Reading a minibinder interface on a Streptomycetaceae integrase

A glutamine stands out from a helix of this Streptomycetaceae integrase, with two arginines about a turn to one side and a valine a turn to the other. A binder here meets charged, polar and greasy surface in quick succession.

The target, possibly a single domain of the protein, is: MSSYDFPDDLLQAQRAWYTAYRQLAQEKNPAQTTVLRRTLQRLSVRIATHPYWATIPGRAPAARMALKQQTWAPETEEARR

The starting minibinder, 73 residues long, is: MNPVLKEIKNEFPDFYDIAVTYFYYFKENKSKDNKKEVLDTAKELAENIKGSEFEDLRKAMRILLKYLEKISN

All structures and outcomes here are computed rather than measured, with each effect resting on how a model rates the predicted interface.

The glutamine is target Gln41. The binder's second and third helices lie against its helix, while two binder loops reach target Trp53 and Arg64. Each variant is made from the best design so far, called the parent sequence, and compared with it.

Q: Would changing binder leucine 57 to serine give a variant that outcompetes the parent sequence?

A: No, it is predicted to lose heavily. Leu57, on the binder's fourth helix, rests against target Ala48, and with serine no reliable binding arrangement emerges. A short polar side chain probably cannot cover that small hydrophobic spot. Leucine stays.

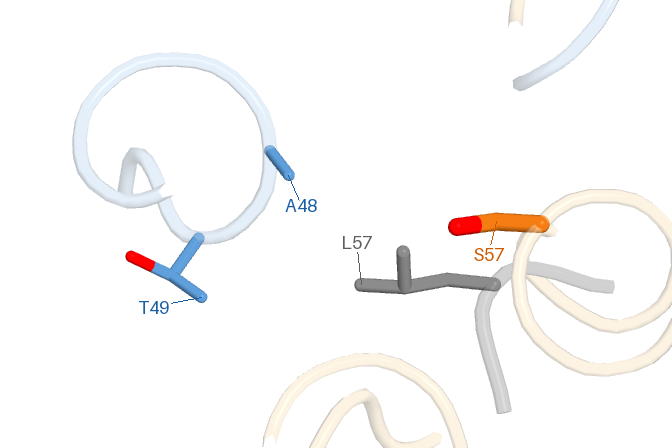
Binder leucine 57 to serine, with the old side chain gray, the new one orange, and target Ala48 and Thr49 blue. Dashes in these pictures mark polar contacts in a single prediction; the description keeps to bonds found in a majority of the models.

Q: If the panel omits binder valine 38 to lysine, does it miss a better binder?

A: No, predicted binding declines sharply. Binder Val38, on the third helix, only grazes target Gln41, yet the variant cannot be placed with confidence. So slight a contact does not explain the loss, though a long charged side chain may disturb the binder's own packing.

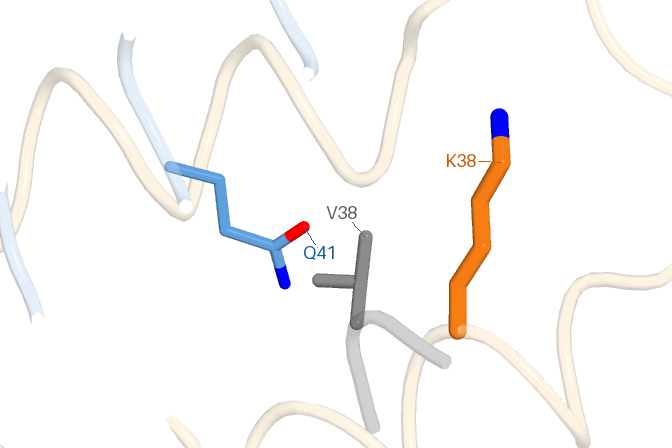
Binder valine 38 to lysine, overlaid on the parent's pose, with target Gln41.

Q: How does changing binder leucine 45 to isoleucine affect binding?

A: Negatively, the prediction says. Leu45, on the binder's third helix, lies against target Val45, while isoleucine leaves the docking uncertain. Both are hydrophobic and equal in size, so the branching of the side chain probably matters.

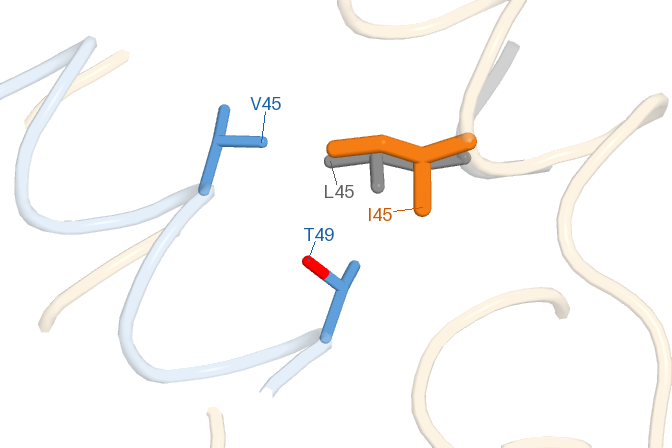
Binder leucine 45 to isoleucine, with target Val45 and Thr49.

Q: Does changing binder phenylalanine 15 to tyrosine undermine the parent sequence or build on it?

A: It undermines it, with weaker predicted binding. Phe15, in a binder loop, leans on target Arg64, and the tyrosine variant finds no dependable pose. The added hydroxyl may bring more length or polarity than this spot accepts.

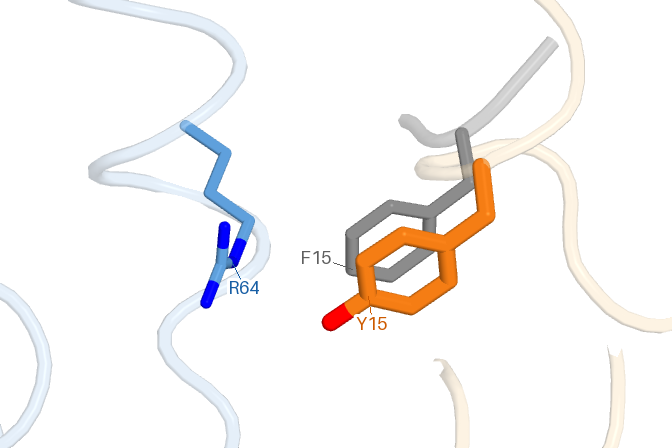
Binder phenylalanine 15 to tyrosine, with target Arg64.

Q: Would a variant combining binder glutamate 28 to phenylalanine and phenylalanine 54 to leucine outcompete the parent sequence?

A: Yes, it is predicted to, and both replacements are carried forward. On the second helix, binder position 28 trades a salt bridge with target Arg37 for packing against it, which suits a ring beside arginine's flat end. In the loop, binder Phe54 presses on target Thr49 and Trp53, whereas leucine only brushes target Ala48, Thr49 and Arg64.

Elsewhere, binder Ile18 gains target Val45 and binder Tyr22 hydrogen-bonds to target Gln41, while binder Ile49 and Leu57 let go of target Thr49 and Ala48, respectively. Neither replacement can be credited alone.

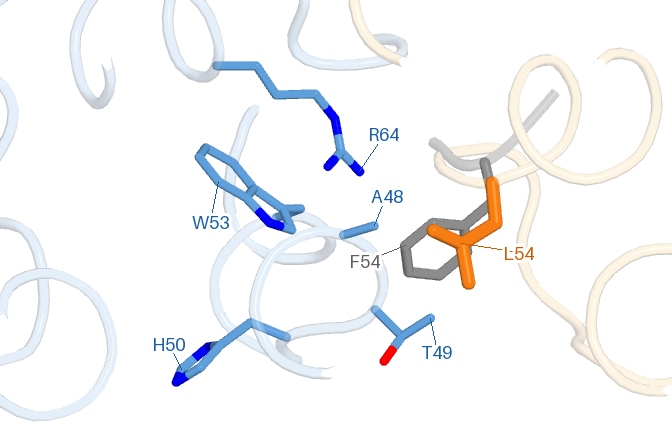
Binder phenylalanine 54 to leucine, with target Ala48, Thr49, Trp53 and Arg64.

Q: Would skipping binder tyrosine 22 to leucine mean missing a better binder?

A: Yes, it is predicted to bind far better, and it becomes the parent sequence. Tyr22, on the binder's second helix, touches target Gln41 and Val45 and hydrogen-bonds to the glutamine. Leucine keeps only the packing on Gln41. However, binder Glu37 now hydrogen-bonds to that glutamine, binder Thr41 settles against it, and binder Leu57 regains target Ala48. The smaller side chain plausibly lets its neighbours close in.

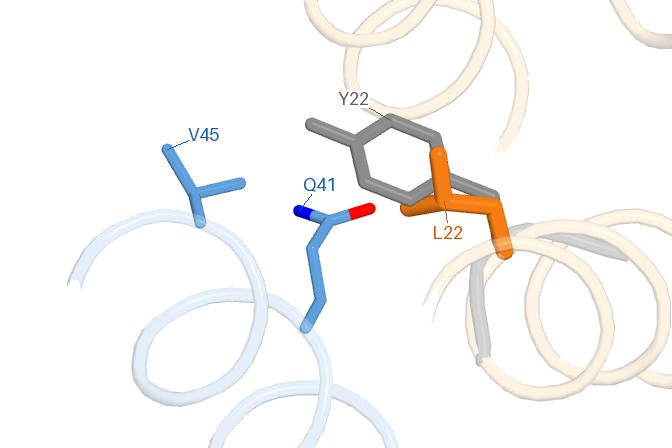
Binder tyrosine 22 to leucine, with target Gln41 and Val45.

Q: What is the impact of changing binder isoleucine 18 to threonine?

A: Negative, as modelled. Ile18, on the binder's second helix, spans target Ser44 and Val45, but threonine reaches only the serine. Binder Asp17 also loses target Trp17 and binder Leu57 loses target Ala48, although binder Leu54 gains target Thr49. Reduced hydrophobic cover is a likely cause.

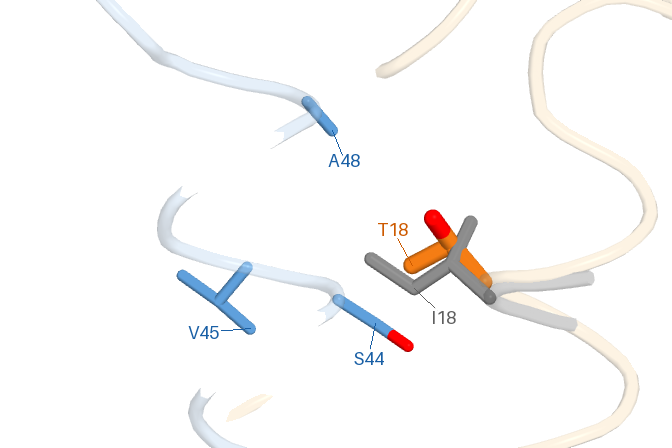
Binder isoleucine 18 to threonine, with target Ser44, Val45 and Ala48.

Q: Does changing binder phenylalanine 15 to leucine undermine the parent sequence or build on it?

A: It builds on it, improving predicted binding, and is carried forward. The loop phenylalanine by now touches target Ala48 and Arg64, and leucine keeps only Arg64. Next door, binder Asp14 gains a salt bridge to that arginine and contact with target Met65. Since tyrosine fares worse here, less bulk may help the loop settle.

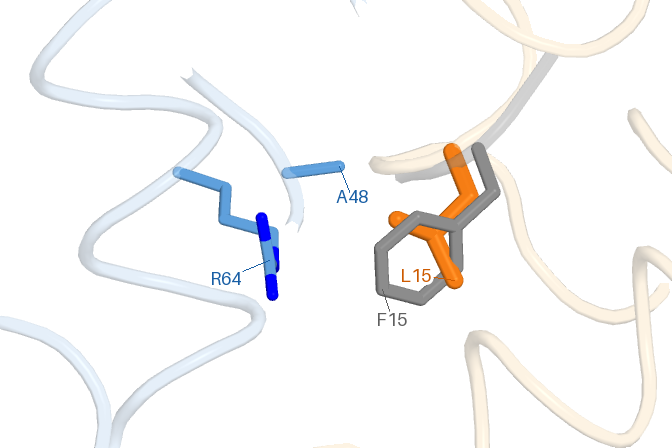
Binder phenylalanine 15 to leucine, with target Ala48 and Arg64.

Q: Would changing binder leucine 45 to tyrosine let the variant outcompete the parent sequence?

A: No, it is expected to lose by a wide margin. Tyrosine meets target Val45 just as leucine does, so the contacts offer no explanation. Together with the isoleucine result, this suggests a space fitted to leucine's shape.

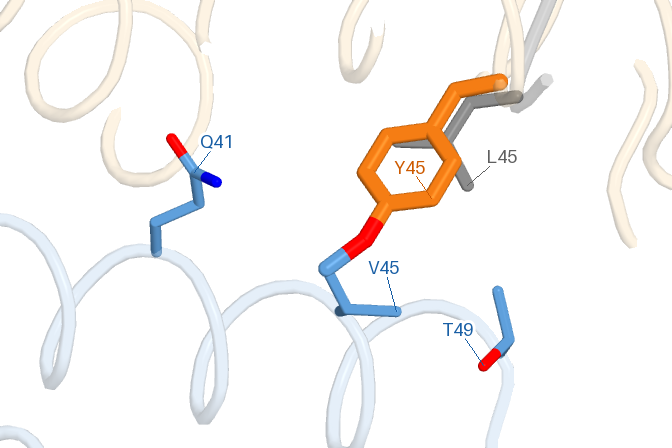
Binder leucine 45 to tyrosine, with target Gln41, Val45 and Thr49.

Q: If binder asparagine 34 to tryptophan goes untested, is a better binder overlooked?

A: No, computed binding falls steeply. Asn34, on the binder's third helix, lightly touches target Thr34 and Arg38. Tryptophan finds no lasting partner, and the binder shifts. Binder Glu44, Asn48 and Lys50 pick up target Val45, Thr49 and the Gly58 backbone, while binder Asp14, Leu15 and Ile18 lose target Met65, Arg64 and Val45. The bulky ring may force a poorer seating.

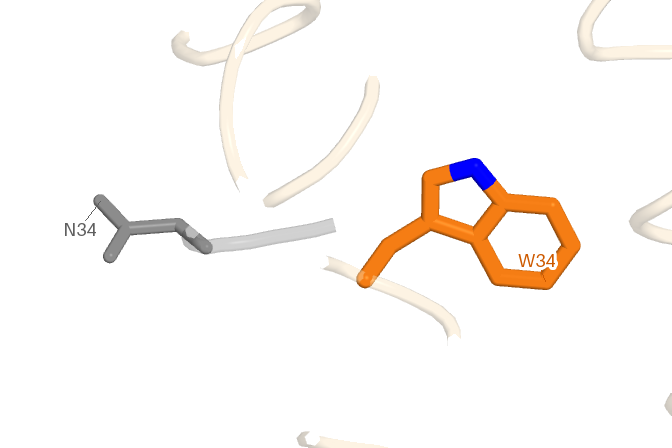
Binder asparagine 34 to tryptophan, with the parent overlaid on the variant's pose.

Q: How would you describe the effect of changing binder glutamate 53 to serine?

A: Strongly negative, in the prediction. Glu53, in a binder loop, lies along target Trp53 and Ala54, and with serine the complex has no convincing arrangement. Glutamate offers a carbon stem for packing as well as a charge, and serine may lack both the reach and the chemistry.

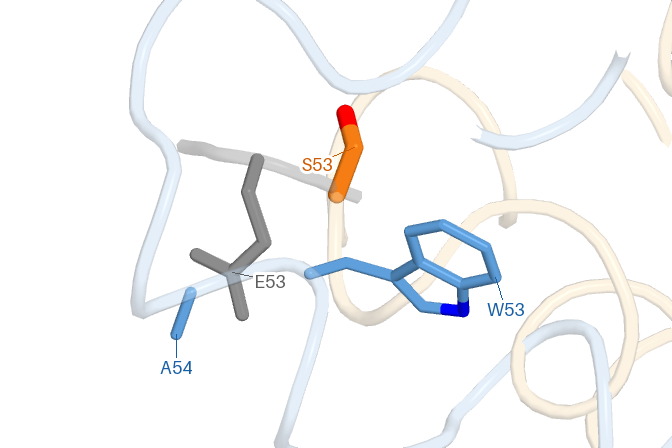
Binder glutamate 53 to serine, overlaid on the parent's pose, with target Trp53 and Ala54.

Q: Does changing binder tyrosine 25 to phenylalanine undermine the parent sequence or build on it?

A: Neither, as predicted binding keeps pace, and tyrosine stays. From the second helix, either ring lies against target Arg37, Arg38 and Gln41, though phenylalanine gives up a hydrogen bond to Arg38. Binder Asp14 loses its salt bridge to target Arg64, while binder Asp56 gains one to target Arg59. The hydroxyl appears dispensable.

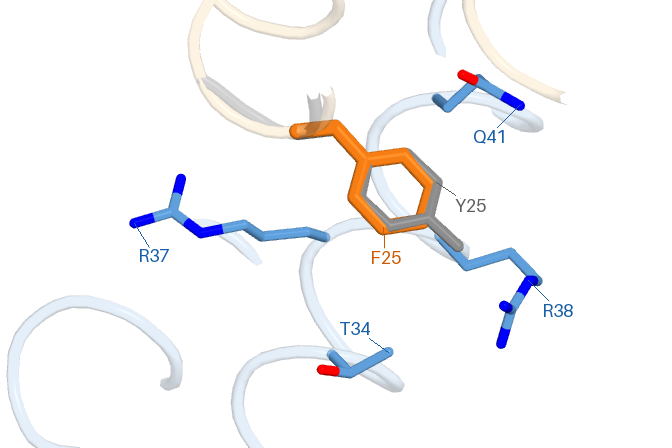
Binder tyrosine 25 to phenylalanine, with target Thr34, Arg37, Arg38 and Gln41.

Q: Would a variant changing binder threonine 41 to methionine outcompete the parent sequence?

A: No, it is predicted to fall far behind. Thr41, on the binder's third helix, sits against target Gln41. Methionine contacts target Val45 instead, and binder Thr21 gains target Ser44. These additions apparently cannot make up for a compact fit beside the glutamine.

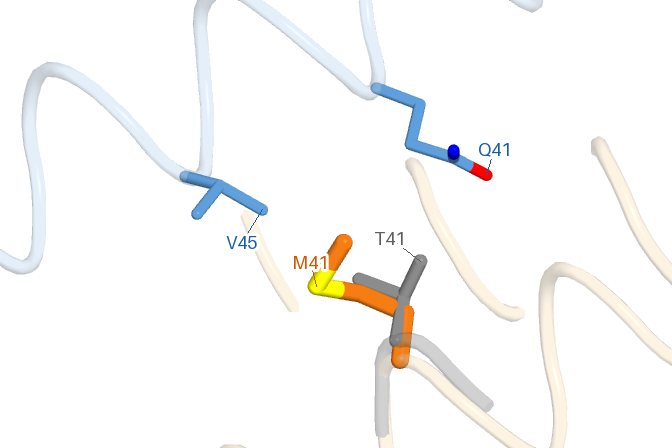
Binder threonine 41 to methionine, with target Gln41 and Val45.

Q: Would leaving out binder glutamate 53 to methionine mean missing a better binder?

A: No, modelled binding is far weaker. Methionine keeps target Ala54 but exchanges target Trp53 for target Pro57. As serine also does badly, length alone seems insufficient, and glutamate's charged tip may help position the side chain by the tryptophan.

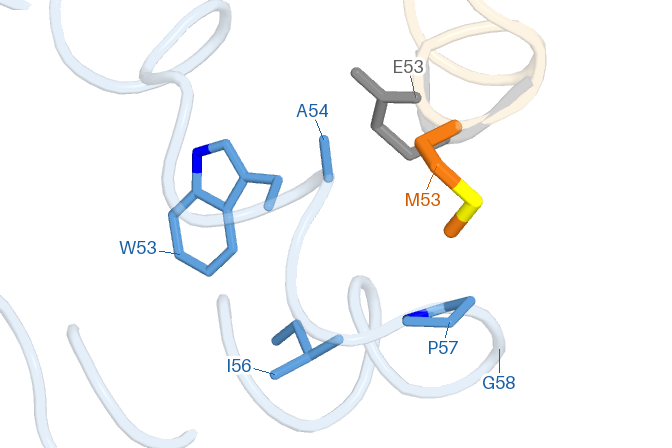
Binder glutamate 53 to methionine, with target Trp53, Ala54 and Pro57.

Q: What does changing binder tyrosine 25 to aspartate do to binding?

A: It is predicted to weaken it. Of target Arg37, Arg38 and Gln41, aspartate touches only the first. Binder Thr41 gains a hydrogen bond to target Gln41 as binder Glu37 loses one. An acid might seem a natural partner for arginines, but comparison with phenylalanine suggests that a broad ring matters more.

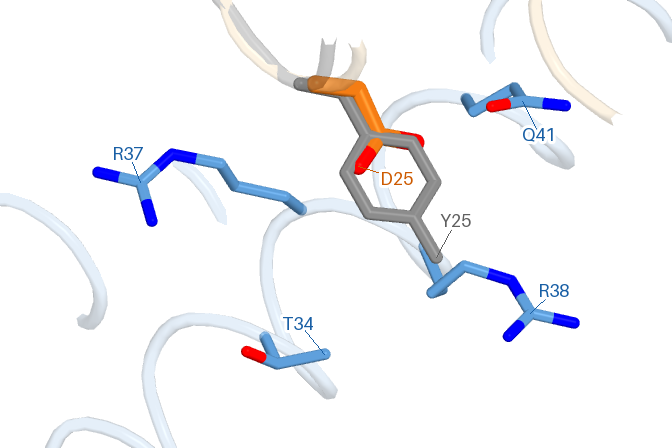
Binder tyrosine 25 to aspartate, with target Thr34, Arg37, Arg38 and Gln41.

Q: Does pairing binder threonine 21 to aspartate with glutamate 37 to tyrosine undermine the parent sequence or build on it?

A: It severely undermines predicted binding. Binder Thr21, on the second helix, nestles against target Leu40 and Gln41. Binder Glu37, on the third, forms a salt bridge with target Arg38 and a hydrogen bond with target Gln41. With both replaced, no trustworthy pose remains, and either change or both could be responsible.

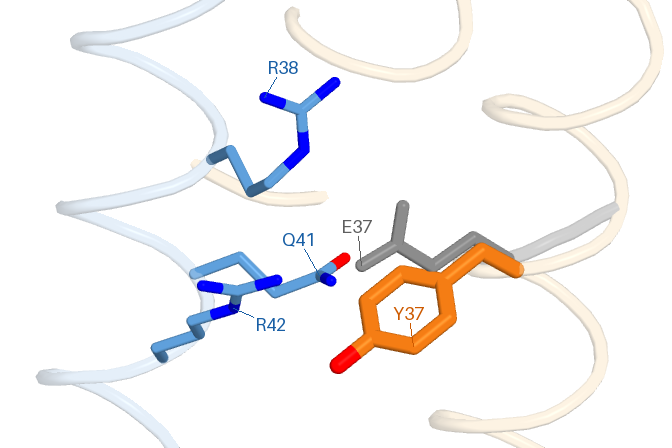
Binder glutamate 37 to tyrosine, overlaid on the parent's pose, with target Arg38, Gln41 and Arg42.

The best design overall carries phenylalanine 15 to leucine, tyrosine 22 to leucine, glutamate 28 to phenylalanine and phenylalanine 54 to leucine. It is predicted to bind far better than the starting design, with a confidently modelled interface.

Its sequence is: MNPVLKEIKNEFPDLYDIAVTLFYYFKFNKSKDNKKEVLDTAKELAENIKGSELEDLRKAMRILLKYLEKISN

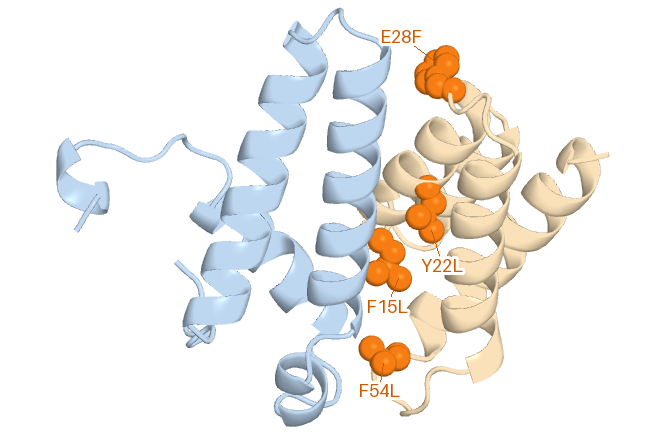
The whole final complex, with the target pale blue, the binder pale orange and side chains that differ from the start as orange spheres.

The predictions favor a binder that closely surrounds target Gln41, using binder Thr21, Leu22, Glu37 and Thr41 and an aromatic ring at position 25. That ring, tyrosine or phenylalanine, also covers target Arg37 and Arg38. Further along, they favor hydrophobic side chains of a particular shape: binder Ile18 and Leu45 on target Val45, and binder Leu57 on target Ala48. In the loops, they favor binder Asp14 and Leu15 at target Arg64, and binder Glu53 against target Trp53. Binder Phe28 and Leu54 are supported only as a pair.

On the binder, the predictions argue against tyrosine at 15 or 22, large side chains at 34, 38 and 41, and small polar ones at 18, 25, 53 and 57. They also disfavor methionine at 53, isoleucine or tyrosine at 45, and aspartate at 21 combined with tyrosine at 37.